The binder covered a largely helical surface of its target, the bacterial 23S rRNA intervening sequence protein. This surface brought together the target's N-terminal segment, a patch of aromatic and basic residues from the middle of the chain, and the C-terminal helix with the loop that followed it.

Target sequence: MKSYLDLEIYQSVFQLAAMVHRHSNTLPKIAQYELGSQVRRSAQSIRSNIVECYGRRRYKNEFVRFLVFAEASLLETEDHLKMIHELYPDQKWIALFADYQKLGKQLNSFISFVEKSWKTDNR

Starting minibinder sequence, 83 residues: GFKDLAERVAAKLGIEPIEIEELPFDEELNMQMVKVYAKNQELAFGLLRYDDGTSDVFFLLFIYDDDGEQIDFKLLSLKAVLN

The two are predicted to dock like this:
Amino acid sequence: MKSYLDLEIYQSVFQLAAMVHRHSNTLPKIAQYELGSQVRRSAQSIRSNIVECYGRRRYKNEFVRFLVFAEASLLETEDHLKMIHELYPDQKWIALFADYQKLGKQLNSFISFVEKSWKTDNR
Amino acid sequence: GFKDLAERVAAKLGIEPIEIEELPFDEELNMQMVKVYAKNQELAFGLLRYDDGTSDVFFLLFIYDDDGEQIDFKLLSLKAVLN
Repeated sequence: MKSYLDLEIYQSVFQLAAMVHRHSNTLPKIAQYELGSQVRRSAQSIRSNIVECYGRRRYKNEFVRFLVFAEASLLETEDHLKMIHELYPDQKWIALFADYQKLGKQLNSFISFVEKSWKTDNR
Repeated sequence: GFKDLAERVAAKLGIEPIEIEELPFDEELNMQMVKVYAKNQELAFGLLRYDDGTSDVFFLLFIYDDDGEQIDFKLLSLKAVLN
């Protein structure tokens, strides 16, 4: 019996979102309510979109649509991490950014795999 | 080989292959793809190699009724299947 919890991509998204949450708590208080809130929200949105894509897995186009939404939220998360590091330089932001870049490549590859291997009339 | 991996996974899932098809290599992503066709089922496998030498394996299970309509779709973990 399989669920979205068994997806390696989901496990990575989950772990990185938790790390973003923990690291954002080290920001100065004013940044926690602006940049911190923004990066936490975008990171959690990646996770929510993967869950949504699983729930829509009966239809290829819906499945792919929510993967693409996750991809967009991932780019947003990377951009927030760049701004956070610009204003509050720390190696942990560079490491998170690199981890999200690797996850983004995995996600992009999975989308292409689904598009090329799932043959259907599209719904 | 990757075809042998696909056969091993099919065997572990109790799936009897009728045909195994290699899909065109994806040069942009450096990804090999194989499909295993069985009665009322298809497995799709993807092996992706990254620039740093690491790799990922993706696979999906499609389940059809006797009229050929897709009635289910499962995401599979290589770790869960082979271990």

All structures and binding outcomes described here were computed, and none was measured in an assay.

In the starting model, binder strands 2 to 4 lay against the target's C-terminal helix, with Met31, Met33, Ala44, Phe58 and Leu60 gathered around target Phe113. Binder strand 5 and the following loop reached target Tyr54, Arg57, Phe63, Trp118 and the N-terminal segment. Each trial introduced mutations into the current lead, meaning the best design so far, and was compared with it.

Carrying p.Phe58Ile/p.Ala80Arg, the binder in trial 1 was predicted to bind much like the starting design. On strand 4, Ile58 kept the phenylalanine's contacts with target Phe110 and Phe113 but lost Ser109. In helix 2, where Ala80 had only grazed target Lys2, Arg80 formed a salt bridge with target Asp6. A loss and a gain may have cancelled, although neither mutation was examined alone.

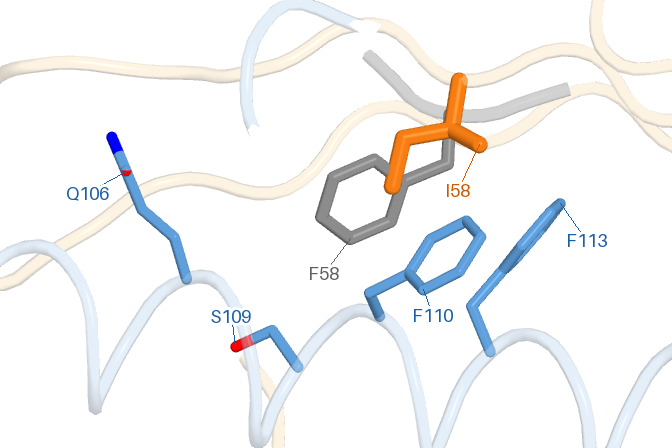
Binder p.Phe58Ile, with the old side chain in gray, the new one in orange, and target Gln106, Ser109, Phe110 and Phe113 in blue. Throughout, dashed lines are the polar contacts of just the one model drawn; the text counts only contacts that most of the models share.

In trial 2, variant p.Phe58Met/p.Leu60Tyr had a predicted affinity similar to that of the current lead. The pose shifted, and binder Met58 lay against target Gln106. Binder Tyr60, replacing a leucine that had touched target Phe113 and Val114, took over the contacts with Ser109, Phe110 and Phe113 and hydrogen-bonded to Ser109. One aromatic ring on strand 4 thus appeared to stand in for another.

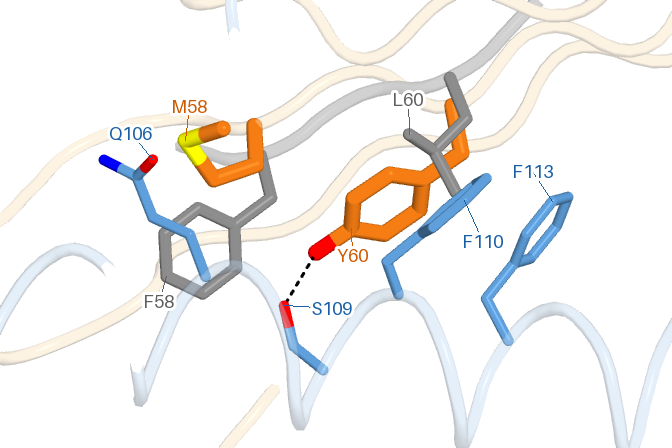
Binder p.Phe58Met/p.Leu60Tyr near target Gln106, Ser109, Phe110 and Phe113, with the old binder laid onto the new pose.

Trial 3, p.Asp51Asn, brought essentially no change in computed binding. Binder Asp51 sat in a loop at the fringe of target Lys105, and the asparagine made no lasting contact with the target. The negative charge at this peripheral position probably contributed little.

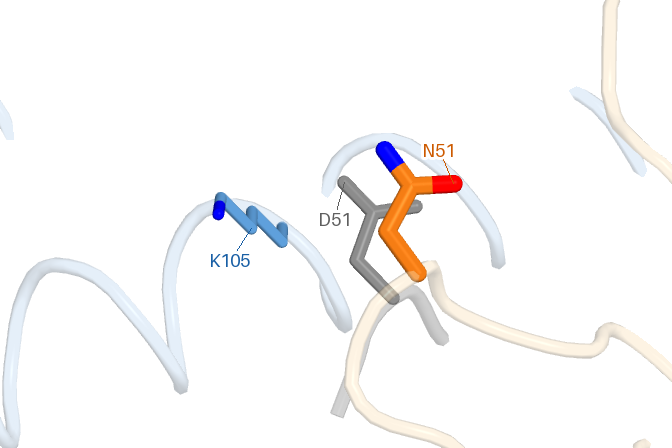
Binder p.Asp51Asn beside target Lys105.

Applied to the current lead in trial 4, p.Leu29Asp was predicted to be neutral for binding. The binder's loop leucine had rested on target Ser109, whereas the aspartate hydrogen-bonded to Ser112 and formed a salt bridge with Lys116. Polar pairs must compete with water, which may explain why these brought no net benefit.

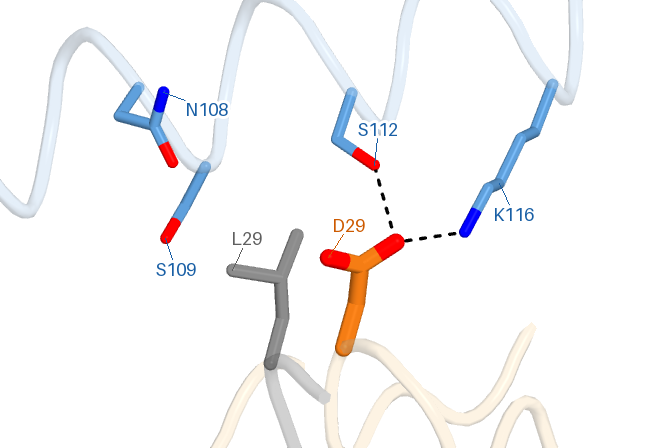
Binder p.Leu29Asp with target Asn108, Ser109, Ser112 and Lys116.

With p.Leu75Gly, the binder in trial 5 was expected to bind about as well as the current lead. Removing this loop side chain gave up packing against target Leu7, Tyr54 and Phe63, but the pose shifted and Gly75 made a main-chain hydrogen bond with the backbone of target Tyr4. The rearrangement may have compensated. The starting design remained the current lead.

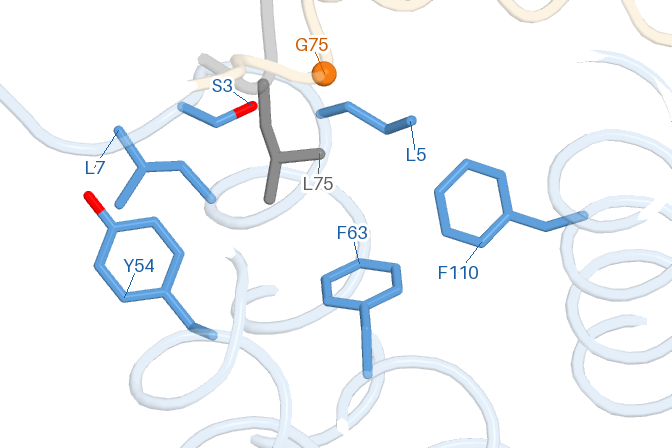
Binder p.Leu75Gly among target Ser3, Leu5, Leu7, Tyr54, Phe63 and Phe110.

In trial 6, variant p.Phe58Glu/p.Phe62Leu had a far lower predicted affinity than the current lead. Binder Phe58 had covered target Ser109, Phe110 and Phe113, and binder Phe62 had met Trp118. The variant could not be placed reliably, so its contacts were unknown. Burying a carboxylate against aromatic rings was a plausible cost, but it could not be separated from the loss of the ring at position 62.

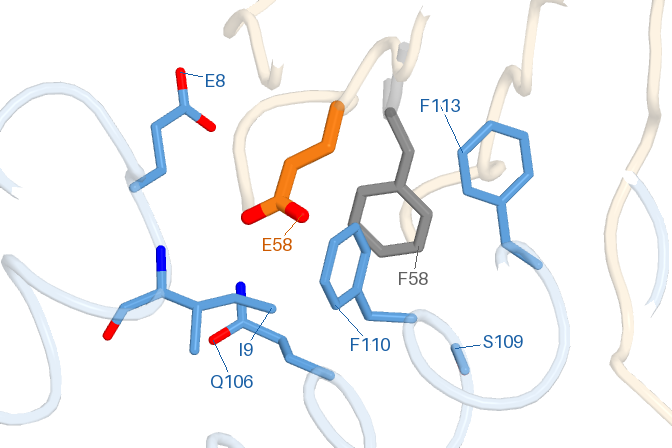
Binder p.Phe58Glu, laid onto the earlier design's pose, near target Glu8, Ile9, Gln106, Ser109, Phe110 and Phe113.

Trial 7, p.Phe73Leu, was a large predicted improvement on the current lead. On strand 5, leucine preserved the phenylalanine's packing against target Arg57, Phe63 and Trp118 and added a hydrogen bond from its backbone to Arg57. Elsewhere, binder Met31 reached target Lys116, Met33 reached Ser117, and Tyr50 hydrogen-bonded to Ser109, while Leu75 left Leu7. The smaller side chain may have let the strand settle closer to the target. This variant became the current lead.

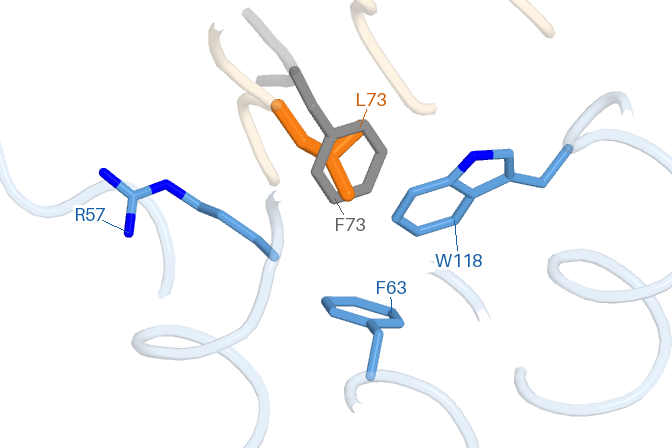
Binder p.Phe73Leu with target Arg57, Phe63 and Trp118.

Carrying p.Phe58Ile/p.Lys79Tyr, the binder in trial 8 was predicted to bind worse than the current lead. Binder Phe58 now touched target Ile9 as well as Ser109, Phe110 and Phe113, and isoleucine retained only the phenylalanines. The hydrogen bond from binder Tyr50 also disappeared. In helix 2, Lys79 had skimmed target Glu8, and Tyr79 found no stable partner. Reduced packing at position 58, without the Arg80 salt bridge of trial 1, could account for the result, though Tyr79 may have contributed.

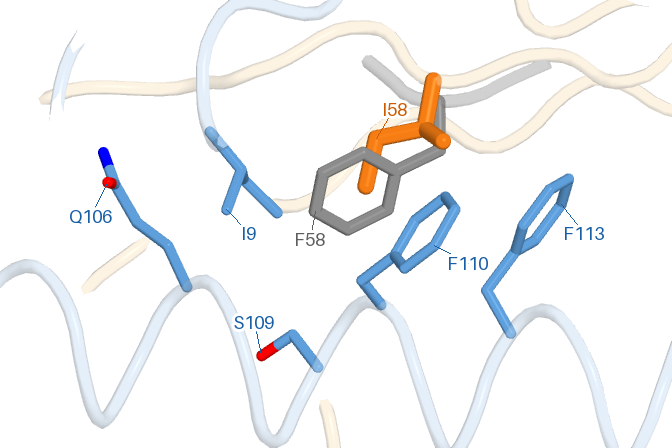
Binder p.Phe58Ile with target Ile9, Gln106, Ser109, Phe110 and Phe113.

In trial 9, variant p.Tyr50Leu/p.Leu75Thr had a much lower computed affinity than the current lead. On strand 3, Tyr50 had both touched and hydrogen-bonded to target Ser109, whereas Leu50 held no persistent contact. Binder Leu75 had contacted target Ser3, Tyr4, Tyr54 and Phe63, with a backbone hydrogen bond to Ser3, while Thr75 reached only Leu7. Separate parts of the interface were thinned together, so neither mutation could be assigned the loss.

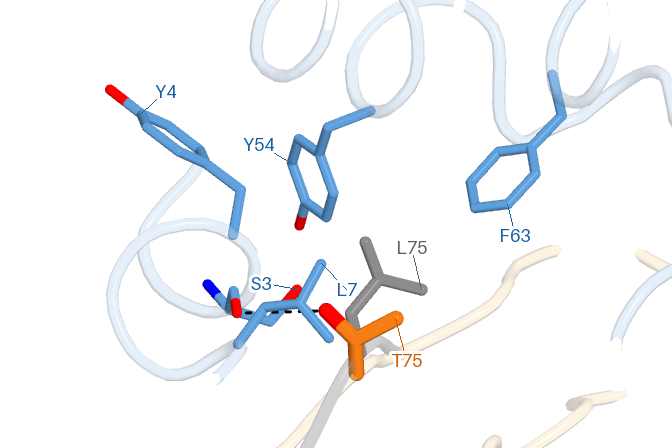
Binder p.Leu75Thr with target Ser3, Tyr4, Leu7, Tyr54 and Phe63.

Trial 10, p.Leu75Tyr, was a regression in modelled binding. The tyrosine lay against target Leu7 and Phe110 in place of the leucine's partners, and binder Ser77 and Ala80 lost their contacts with target Asp6. The rigid ring seemed to fit the leucine's site poorly and to disturb the adjoining segment.

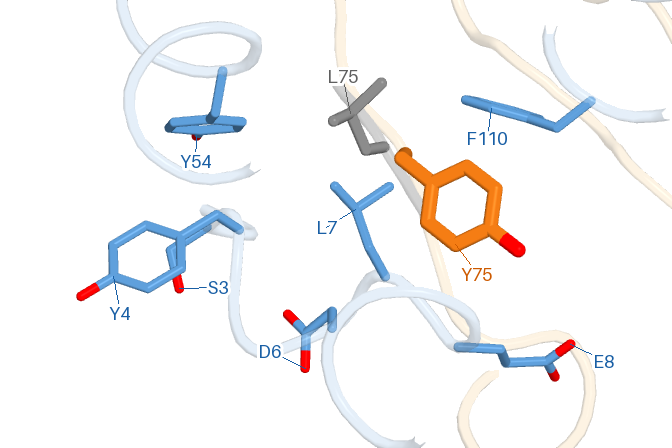
Binder p.Leu75Tyr among target Ser3, Tyr4, Asp6, Leu7, Glu8, Tyr54 and Phe110.

Applied to the current lead in trial 11, p.Ile71Leu/p.Asp72Ser strongly disfavored predicted binding. On strand 5, Ile71 had only brushed target Arg58, but Asp72 had formed a salt bridge with target Arg57. Neither replacement engaged the target consistently, and binder strand 2 lost some packing against target Lys116 and Ser117. The missing salt bridge was a likely contributor, although the pair did not isolate it.

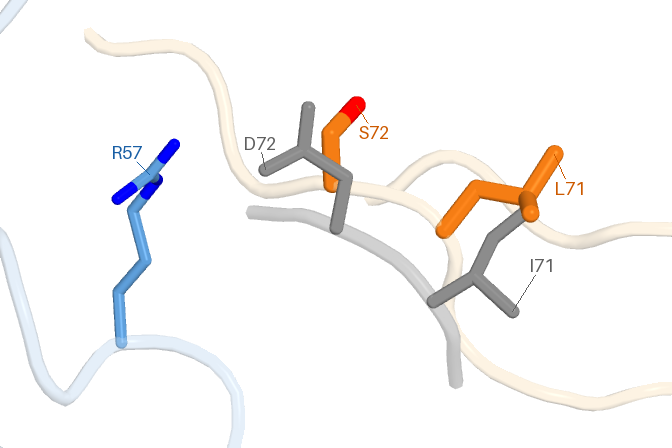
Binder p.Ile71Leu/p.Asp72Ser beside target Arg57.

With p.Asp72Gly alone, the binder in trial 12 was expected to bind less well than the current lead. The salt bridge to target Arg57 was again lost, as were the contacts of binder Met31 with Lys116 and the hydrogen bond of binder Tyr50 to Ser109. This supported a role for the acidic side chain, though glycine may also have loosened the strand.

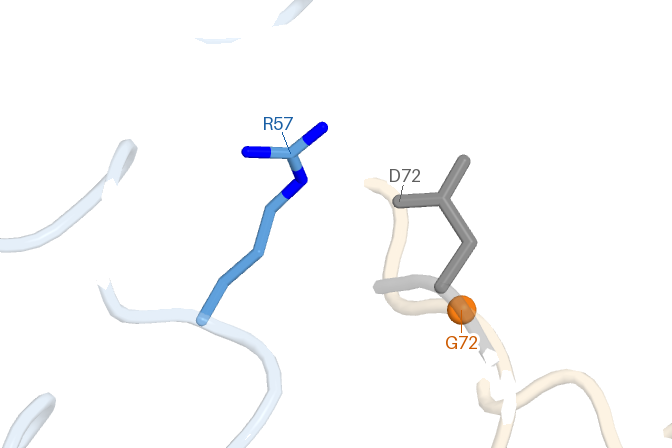
Binder p.Asp72Gly beside target Arg57.

In trial 13, variant p.Asp26Tyr had a modelled affinity close to that of the current lead. This binder loop position exchanged a salt bridge with target Lys116 for packing against the same residue. Lysine offers a hydrocarbon stem as well as a charge, so either partner may have served.

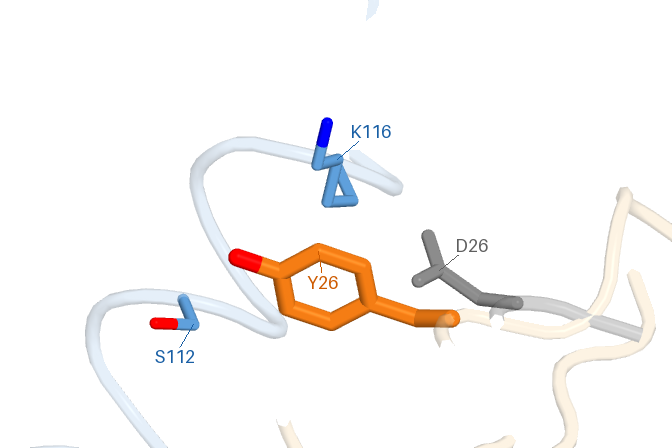
Binder p.Asp26Tyr with target Ser112 and Lys116.

Trial 14, p.Asp72Glu/p.Leu73Ile, was a large predicted regression from the current lead. Binder Glu72 kept the salt bridge with target Arg57. Ile73, however, touched only target Trp118, losing the leucine's packing against Arg57 and Phe63 and its backbone hydrogen bond. Binder Gln70 also lost its bond to the Arg57 backbone. These changes suggested that isoleucine's branch near the main chain fitted badly, but a cost from the longer glutamate could not be excluded.

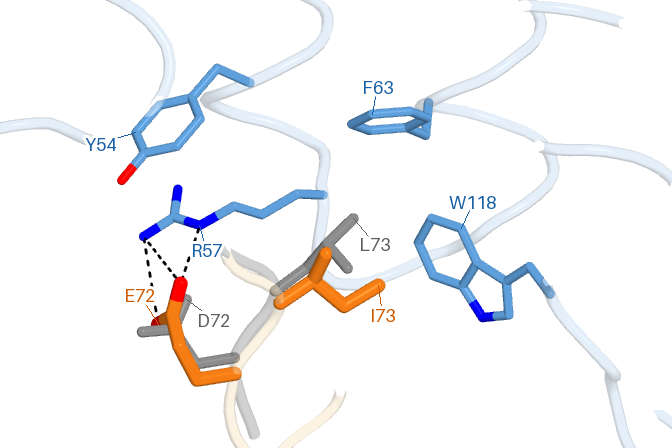
Binder p.Asp72Glu/p.Leu73Ile with target Tyr54, Arg57, Phe63 and Trp118.

Applied to the current lead in trial 15, p.Phe45Val/p.Leu48Lys favored predicted binding. Both positions lay on strand 3. Residue 45 stayed at the margin of target Phe113, and Lys48 rested on target Ser109 as the leucine had. Binder Met31 moved from target Lys116 to Ser109 and Ala44 gained Phe113, while Met33 left Ser117 and Tyr50 lost its hydrogen bond. The contacts did not clearly explain the gain, and neither mutation could be credited alone. Both were carried forward into the current lead.

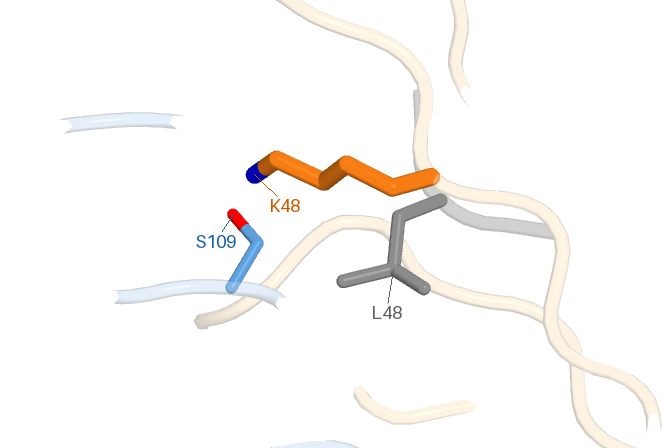
Binder p.Leu48Lys beside target Ser109.

Carrying p.Leu75Met, the binder in trial 16 was predicted to bind like the current lead. Methionine kept the backbone hydrogen bond to target Ser3 and the packing against Tyr4, Tyr54 and Phe63, and it also reached Leu7, while binder Leu73 lost its hydrogen bond to Arg57. A flexible aliphatic chain appeared to substitute adequately for leucine, but the mutation was not retained.

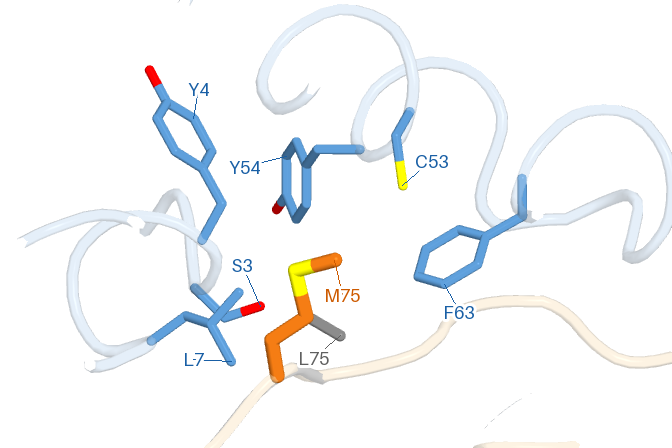
Binder p.Leu75Met among target Ser3, Tyr4, Leu7, Cys53, Tyr54 and Phe63.

The best design of the series was that of trial 15, which differed from the start by p.Phe45Val/p.Leu48Lys/p.Phe73Leu. Its predicted binding was far better than that of the starting design, and its interface was modelled with confidence.

Final binder sequence: GFKDLAERVAAKLGIEPIEIEELPFDEELNMQMVKVYAKNQELAVGLKRYDDGTSDVFFLLFIYDDDGEQIDLKLLSLKAVLN

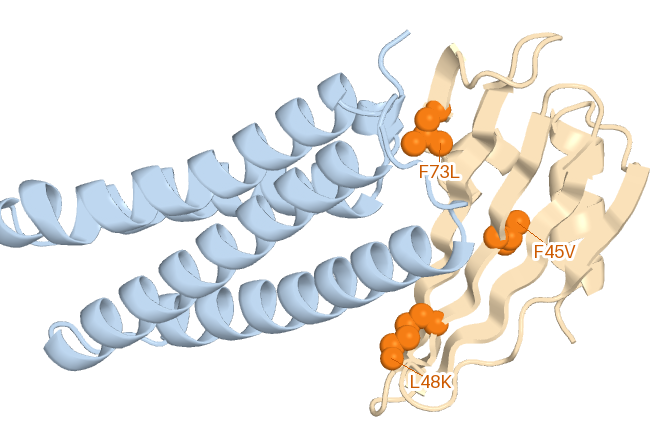
The whole final complex, with the target in pale blue, the binder in pale orange, and side chains that differ from the start as orange spheres.

Overall, the predictions favored a hydrophobic sheet face over target Phe110, Phe113, Val114 and Trp118, supplied by binder Met31, Met33, Ala44, Phe58, Leu60 and Phe62. Replacing Phe58 was tolerated only alongside a second mutation that added contacts, and the variant with an acid there and leucine at 62 fared very poorly. Around target Arg57 and Phe63, the predictions favored aspartate at binder position 72 and leucine at 73, which together provided a salt bridge, close packing and a backbone hydrogen bond. Val45 and Lys48 were favored as a pair.

Binder position 75 accepted leucine or methionine, and glycine in a shifted pose of the starting design, while loop positions 26, 29 and 51 tolerated the changes tried without gaining from them. The models argued against phenylalanine at 73, tyrosine at 75 and removal of the acid at 72, and also against the combinations of Glu72 with Ile73 and Leu50 with Thr75.